# Substitutions in an antibody Fv against MJ0206

The target is the uncharacterized protein MJ0206 from Methanocaldococcus jannaschii.

Target sequence: MEFIIKAKGHKNVSATHKTTLEITKEDYLTPTGHCIIGIDADKSMTDFSEEFKEKLRNAKKIIVEIEVEGIKDTIIGEGHKDLILNHPTDMVIRKSNYICPRTLMINANKSAKDINREIVKKLKEGKELIFKIIV

Starting Fv, with each chain numbered sequentially (H: marks heavy, L: light, and target residues have no prefix): VH: EVQLVQSGAEVKKPGASVKVSCKASGYVRPSSPAHWVRQAPGQGLEWIGGISLALDTTIYRRKFQGRVTMTADTSTSTVYMELSSLRSEDTAVYYCAREGHDALYYWGQGTLVTVSS VL: DVQVTQSPSSLSASVGDRVTITCRSSQSPLNTDLASITSWYLHKPGKAPQLLIYEASLQASGVPDRFSGSGSGTDFTLTISSLQPEDFATYYCMQLLDLPVTFGQGTKVEIK

All structures and binding effects here are computed rather than measured, so they may be mistaken.

## 1. L:Thr32Asn

L:Thr32Asn leaves predicted binding about unchanged. The threonine only grazes target Asn97, and the similarly small, polar asparagine grazes Asn97 and Tyr98. New hydrogen bonds elsewhere bring no net benefit, so the starting design remains the parent.

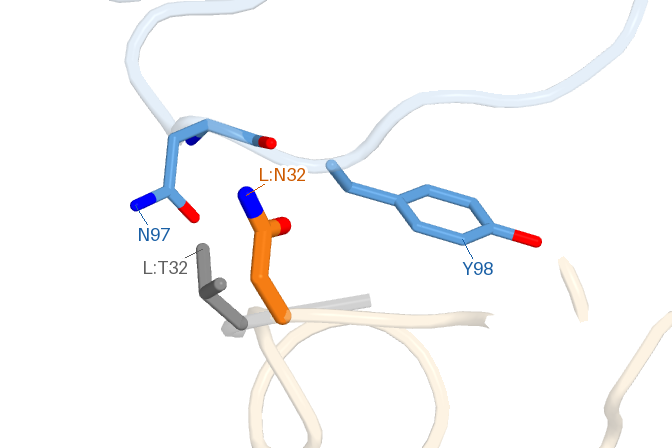
L:Thr32Asn near Asn97 and Tyr98, with the old side chain gray, the new one orange and target residues blue. In every panel, a dashed line is a polar contact in that particular model; the discussion ignores those that don't recur across predictions.

## 2. H:Arg29Asp/H:Pro30Leu

H:Arg29Asp/H:Pro30Leu gives a large predicted loss. In the parent's CDR-H1, the arginine forms salt bridges with Glu22, Glu26 and Asp90, while the proline rests against Glu26. The mutant cannot be placed reliably. Aspartate would plausibly be repelled by this acidic cluster, though losing the rigid proline may also matter.

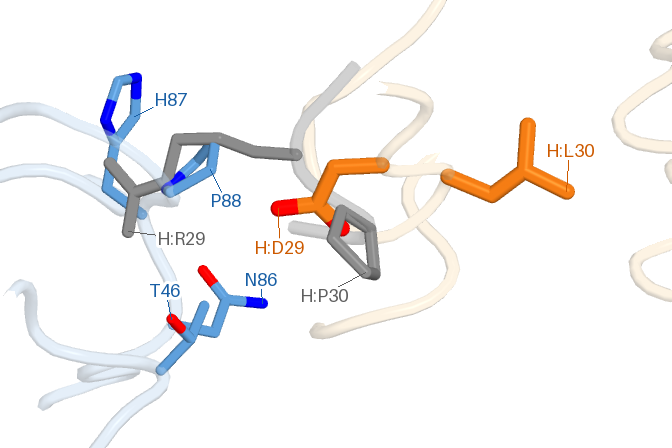
H:Arg29Asp/H:Pro30Leu, with the parent overlaid on the new pose, near target Thr46, Asn86, His87 and Pro88.

## 3. H:Arg29Lys/L:Thr32Asn

H:Arg29Lys/L:Thr32Asn is expected to hurt badly, and its binding geometry is uncertain. Since L:Thr32Asn alone is neutral, suspicion falls on the lysine. It keeps the charge, but its single amino group probably cannot span three carboxylates as arginine's broad guanidinium does.

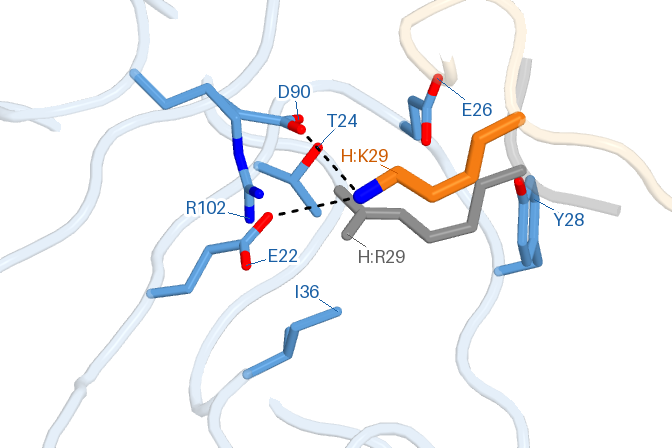
H:Arg29Lys with target residues including Glu22, Glu26, Asp90 and Arg102.

## 4. H:Pro30Lys/L:Asp33Asn/L:Ser36Val

A large predicted loss follows H:Pro30Lys/L:Asp33Asn/L:Ser36Val. In the parent, the proline contacts Glu26 and both CDR-L1 residues hydrogen-bond to Ser96. Replacing proline may loosen the loop carrying H:Arg29, but no dependable pose emerges and the three effects cannot be separated.

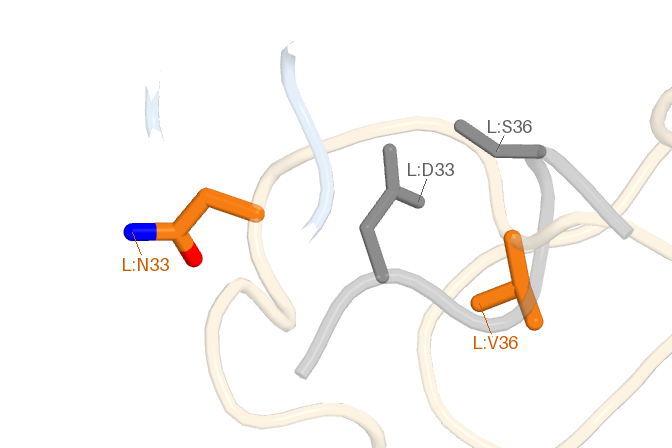
L:Asp33Asn/L:Ser36Val, with the parent overlaid on the new pose and no target residue near enough to draw.

## 5. H:His101Glu/L:Ser36Pro/L:Asp98Gly

H:His101Glu/L:Ser36Pro/L:Asp98Gly brings a large predicted gain and becomes the parent. In CDR-H3, histidine's hydrogen bond to the target's Thr32 backbone gives way to one from glutamate to His17. The proline gives up serine's contacts with Ser96 and Tyr98, and the glycine removes a CDR-L3 carboxylate that hardly reaches the target.

Meanwhile, L:Asp33 gains a hydrogen bond to His80, and L:Leu34 settles against His80 and Ile99. Proline may be reshaping CDR-L1, but no single substitution can take the credit.

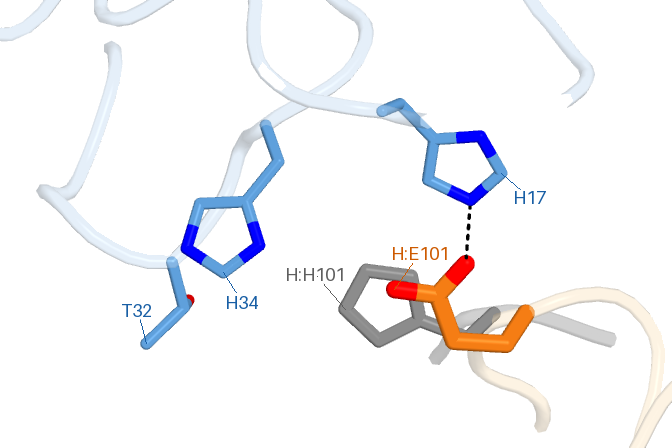
H:His101Glu beside target His17, Thr32 and His34.

## 6. H:Gly100His/L:Pro29Leu

H:Gly100His/L:Pro29Leu is expected to help, and both substitutions carry forward. Where glycine makes no lasting contact, histidine lies against target Thr32 and hydrogen-bonds to its backbone. Neighboring H:Glu101 now leans on His17 and bonds to His34 instead, while L:Asp33 loses its bonds to His80 and Asn97. Neither residue at L:29 engages the target steadily, so the histidine seems the likelier contributor.

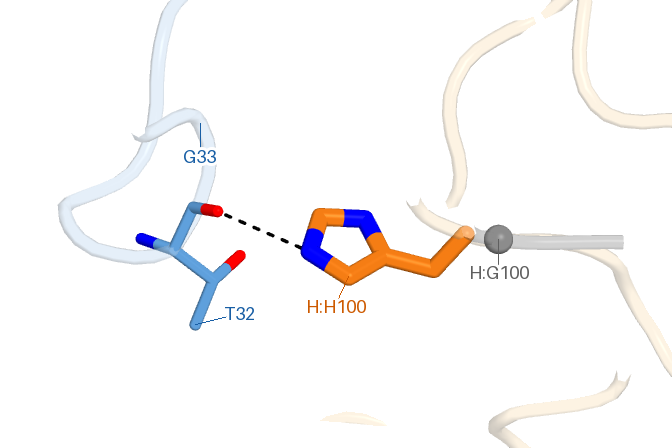
H:Gly100His beside target Thr32 and Gly33.

## 7. H:Pro30Lys/H:Glu101His

For H:Pro30Lys/H:Glu101His, the predicted loss is large. Lysine replaces proline's packing on Glu26 with a backbone hydrogen bond, and H:Ser31 loses a bond to that glutamate. Histidine bonds to His17 and touches His34, reversing the parent's arrangement. Contacts remain plentiful, so the cost may lie in lost loop rigidity or the missing carboxylate between two histidines.

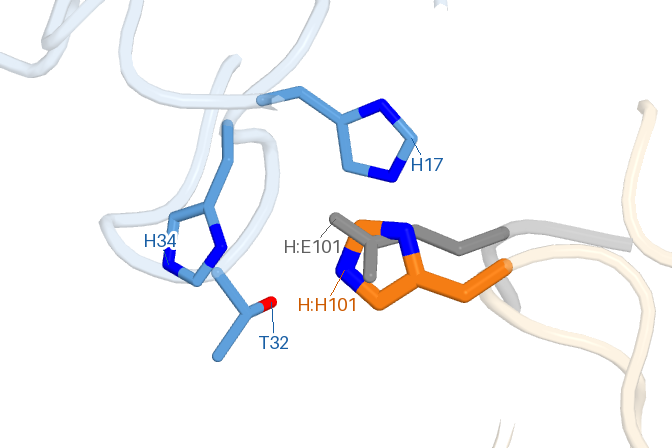
H:Glu101His among target His17, Thr32 and His34.

## 8. H:Tyr27Leu/L:Leu58Ser

H:Tyr27Leu/L:Leu58Ser is expected to hurt. Leucine retains tyrosine's contacts with Tyr28 and Thr30, and L:58 only skims Lys18 and Thr19 either way. However, H:Pro30 and H:Ser31 lose contacts with Glu26, suggesting that the aromatic ring may help seat CDR-H1.

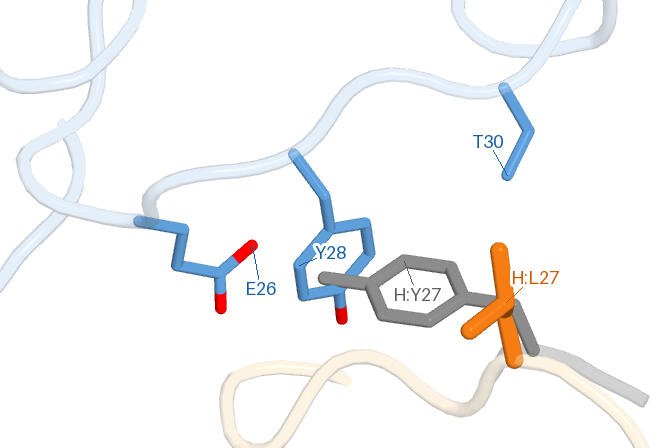
H:Tyr27Leu near target Glu26, Tyr28 and Thr30.

## 9. H:Ser31Thr/L:Asp33Lys/L:Glu55Thr

H:Ser31Thr/L:Asp33Lys/L:Glu55Thr produces a steep predicted loss. H:Thr31 still bonds to Glu26 but lacks serine's backbone bond to it and the bond to Asp90. In CDR-L2, L:Thr55 appears too short to keep glutamate's hydrogen bond to Thr19. The lysine merely brushes His80 and Asn97. Any of the three could contribute.

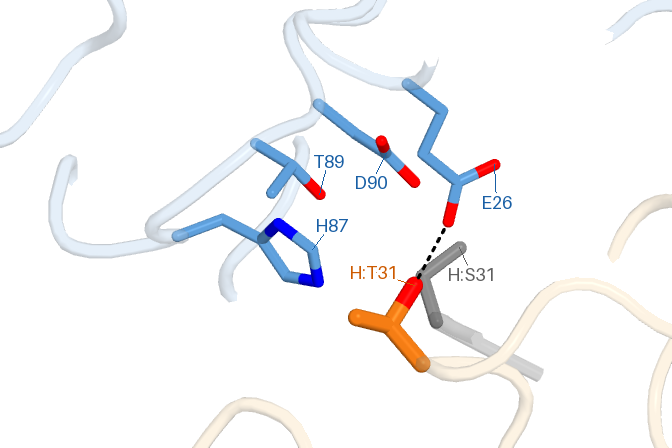
H:Ser31Thr with target Glu26, His87, Thr89 and Asp90.

## 10. L:Thr32Ser

L:Thr32Ser yields a predicted gain and joins the parent. Neither side chain holds a steady target contact, but L:Asp33 recovers its backbone bond to Asn97, and L:Leu34 gains packing against His80 and Asn97. Removing threonine's branching methyl may let CDR-L1 settle better, despite some lost packing at Ser96 and Tyr98.

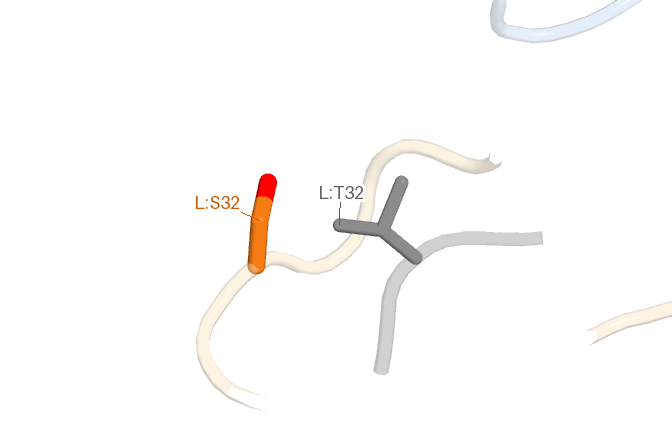
L:Thr32Ser, with the previous parent overlaid on the new pose and no target residue within drawing range.

## 11. H:His100Leu

On its own, H:His100Leu is a predicted loss. Leucine's side chain cannot hydrogen-bond to the target's Thr32 backbone and scarcely touches that residue. This site apparently rewards a polar ring over plain hydrophobic bulk.

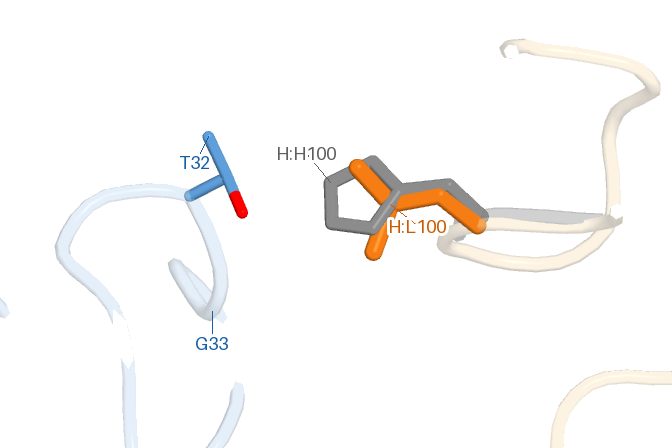
H:His100Leu next to target Thr32 and Gly33.

## 12. H:Glu101Tyr/L:Asp33Asn/L:Ile37Val

Together, H:Glu101Tyr/L:Asp33Asn/L:Ile37Val are expected to hurt. Tyrosine contacts His17 and Cys35 and bonds to the backbone of Thr32 and His34, but H:His100 loses its packing on Thr32. Asparagine drops the His80 bond, while valine keeps isoleucine's contact with Tyr98. The bulky tyrosine may crowd its neighbor, or the smaller valine may cover Tyr98 less well.

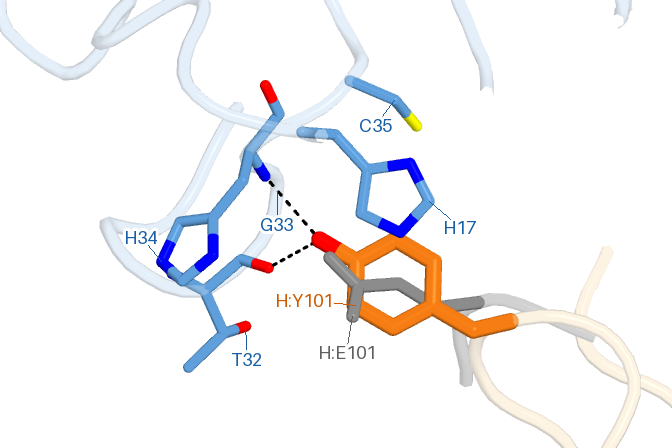
H:Glu101Tyr among target His17, Thr32, Gly33, His34 and Cys35.

## 13. L:Asp33Asn

L:Asp33Asn alone makes little difference to predicted binding, and the parent stays. The hydrogen bond to His80 and the backbone bond to Asn97 both disappear, so neither seems essential. That points to the other substitutions in mutant 12.

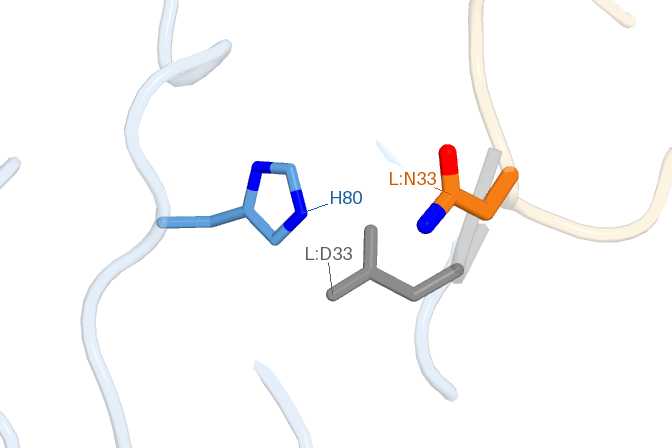
L:Asp33Asn near target His80.

## 14. L:Asp33Lys

With L:Asp33Lys, the result is a predicted loss. Lysine keeps the backbone bond to Asn97 and loses the His80 bond. Since asparagine sheds that bond harmlessly, lysine's positive charge or length is the likelier problem.

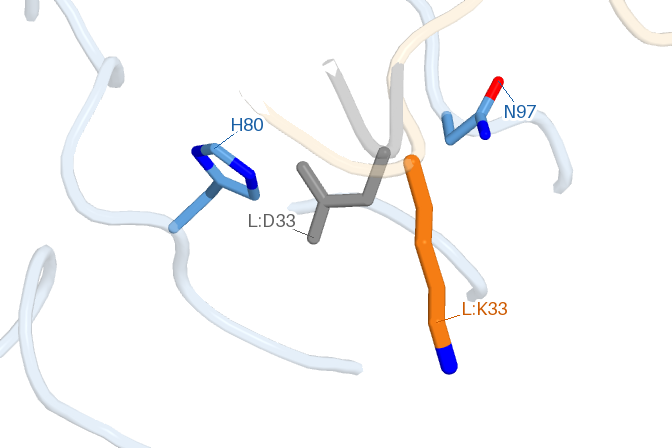
L:Asp33Lys near target His80 and Asn97.

## 15. H:Pro30Lys/H:Glu101His/L:Gly98Asn

H:Pro30Lys/H:Glu101His/L:Gly98Asn is expected to hurt severely. As in mutant 7, lysine trades Glu26 packing for a backbone bond, and histidine bonds to His17 rather than His34. Where glycine just grazes Tyr98, asparagine bonds to the Ile99 backbone, but this apparently cannot offset the heavy-chain pair.

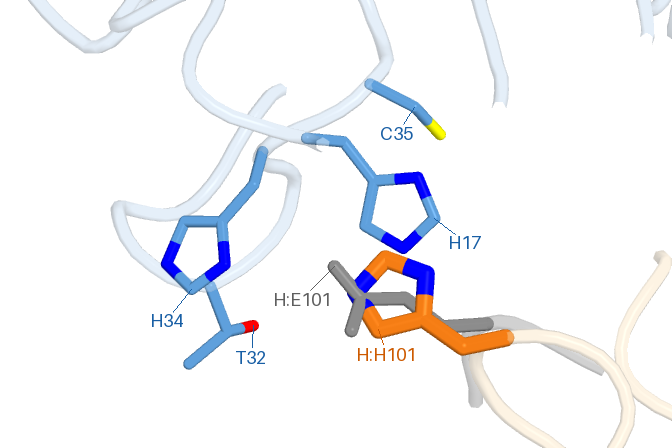
H:Glu101His with target His17, Thr32, His34 and Cys35.

## 16. H:Leu55Asn/H:Tyr106Leu

H:Leu55Asn/H:Tyr106Leu causes a large predicted loss, leaving no trustworthy pose. The parent's CDR-H2 leucine sits against His87 and Pro101, ring surfaces that polar asparagine probably suits poorly. H:Tyr106 has only a glancing contact with target Thr32 but might support CDR-H3, so either substitution could be responsible.

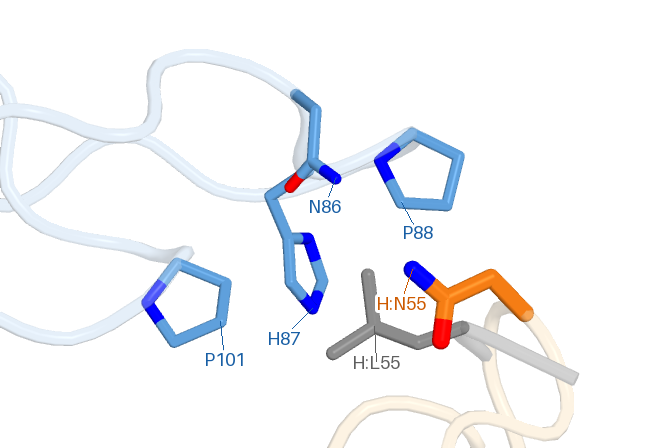
H:Leu55Asn with target Asn86, His87, Pro88 and Pro101.

## 17. H:Ser31Lys/L:Leu34Thr

H:Ser31Lys/L:Leu34Thr is predicted to be roughly neutral and is not kept. Lysine abandons serine's bonds to Glu26 and Asp90 and lies against Pro88 and Thr89. Threonine keeps leucine's contacts with His80 and Ile99 but not Asn97. New packing, including H:Ala54 against His87 and Pro88, may compensate.

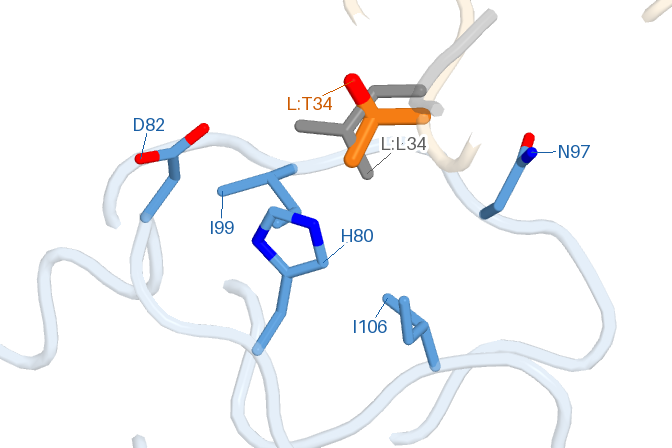
L:Leu34Thr near target His80, Asp82, Asn97, Ile99 and Ile106.

## The resulting design and what the predictions favor

The best design is mutant 10, a large predicted gain over the start. It carries H:Gly100His/H:His101Glu and L:Pro29Leu/L:Thr32Ser/L:Ser36Pro/L:Asp98Gly.

Final sequence: VH: EVQLVQSGAEVKKPGASVKVSCKASGYVRPSSPAHWVRQAPGQGLEWIGGISLALDTTIYRRKFQGRVTMTADTSTSTVYMELSSLRSEDTAVYYCAREHEDALYYWGQGTLVTVSS VL: DVQVTQSPSSLSASVGDRVTITCRSSQSLLNSDLAPITSWYLHKPGKAPQLLIYEASLQASGVPDRFSGSGSGTDFTLTISSLQPEDFATYYCMQLLGLPVTFGQGTKVEIK

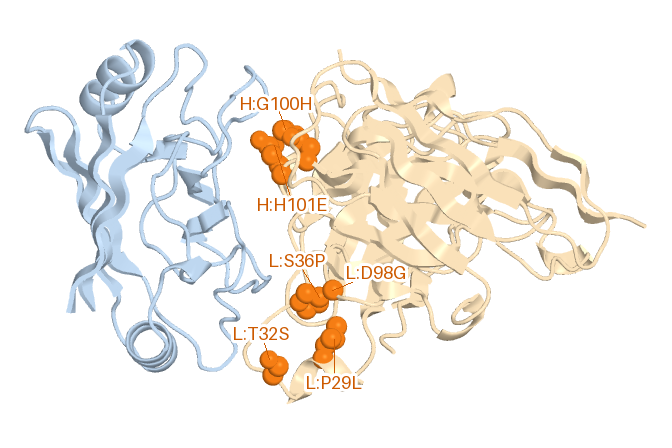
The final complex, with the target pale blue, the binder pale orange and side chains that differ from the start as orange spheres.

The predictions favor arginine at H:29 facing Glu22, Glu26 and Asp90, and a hydrogen-bonding ring at H:100 against target Thr32. With less certainty, because they change only in combination, they favor an aromatic at H:27, proline at H:30, a hydrophobe at H:55, glutamate at H:101 between His17 and His34, and a long polar side chain at L:55. H:Asp102 forms salt bridges with Arg94 and Arg102 but is never varied.

In CDR-L1, loop shape seems to count for more than individual hydrogen bonds. The favored loop carries L:Ser32 and L:Pro36 and presents aliphatic side chains at L:34 and L:37 to His80, Tyr98 and Ile99. L:33 accepts aspartate or asparagine.

The predictions argue against lysine at L:33, leucine at H:100, and combinations that replace H:Arg29 or H:Pro30, even when the positive charge at H:29 is preserved.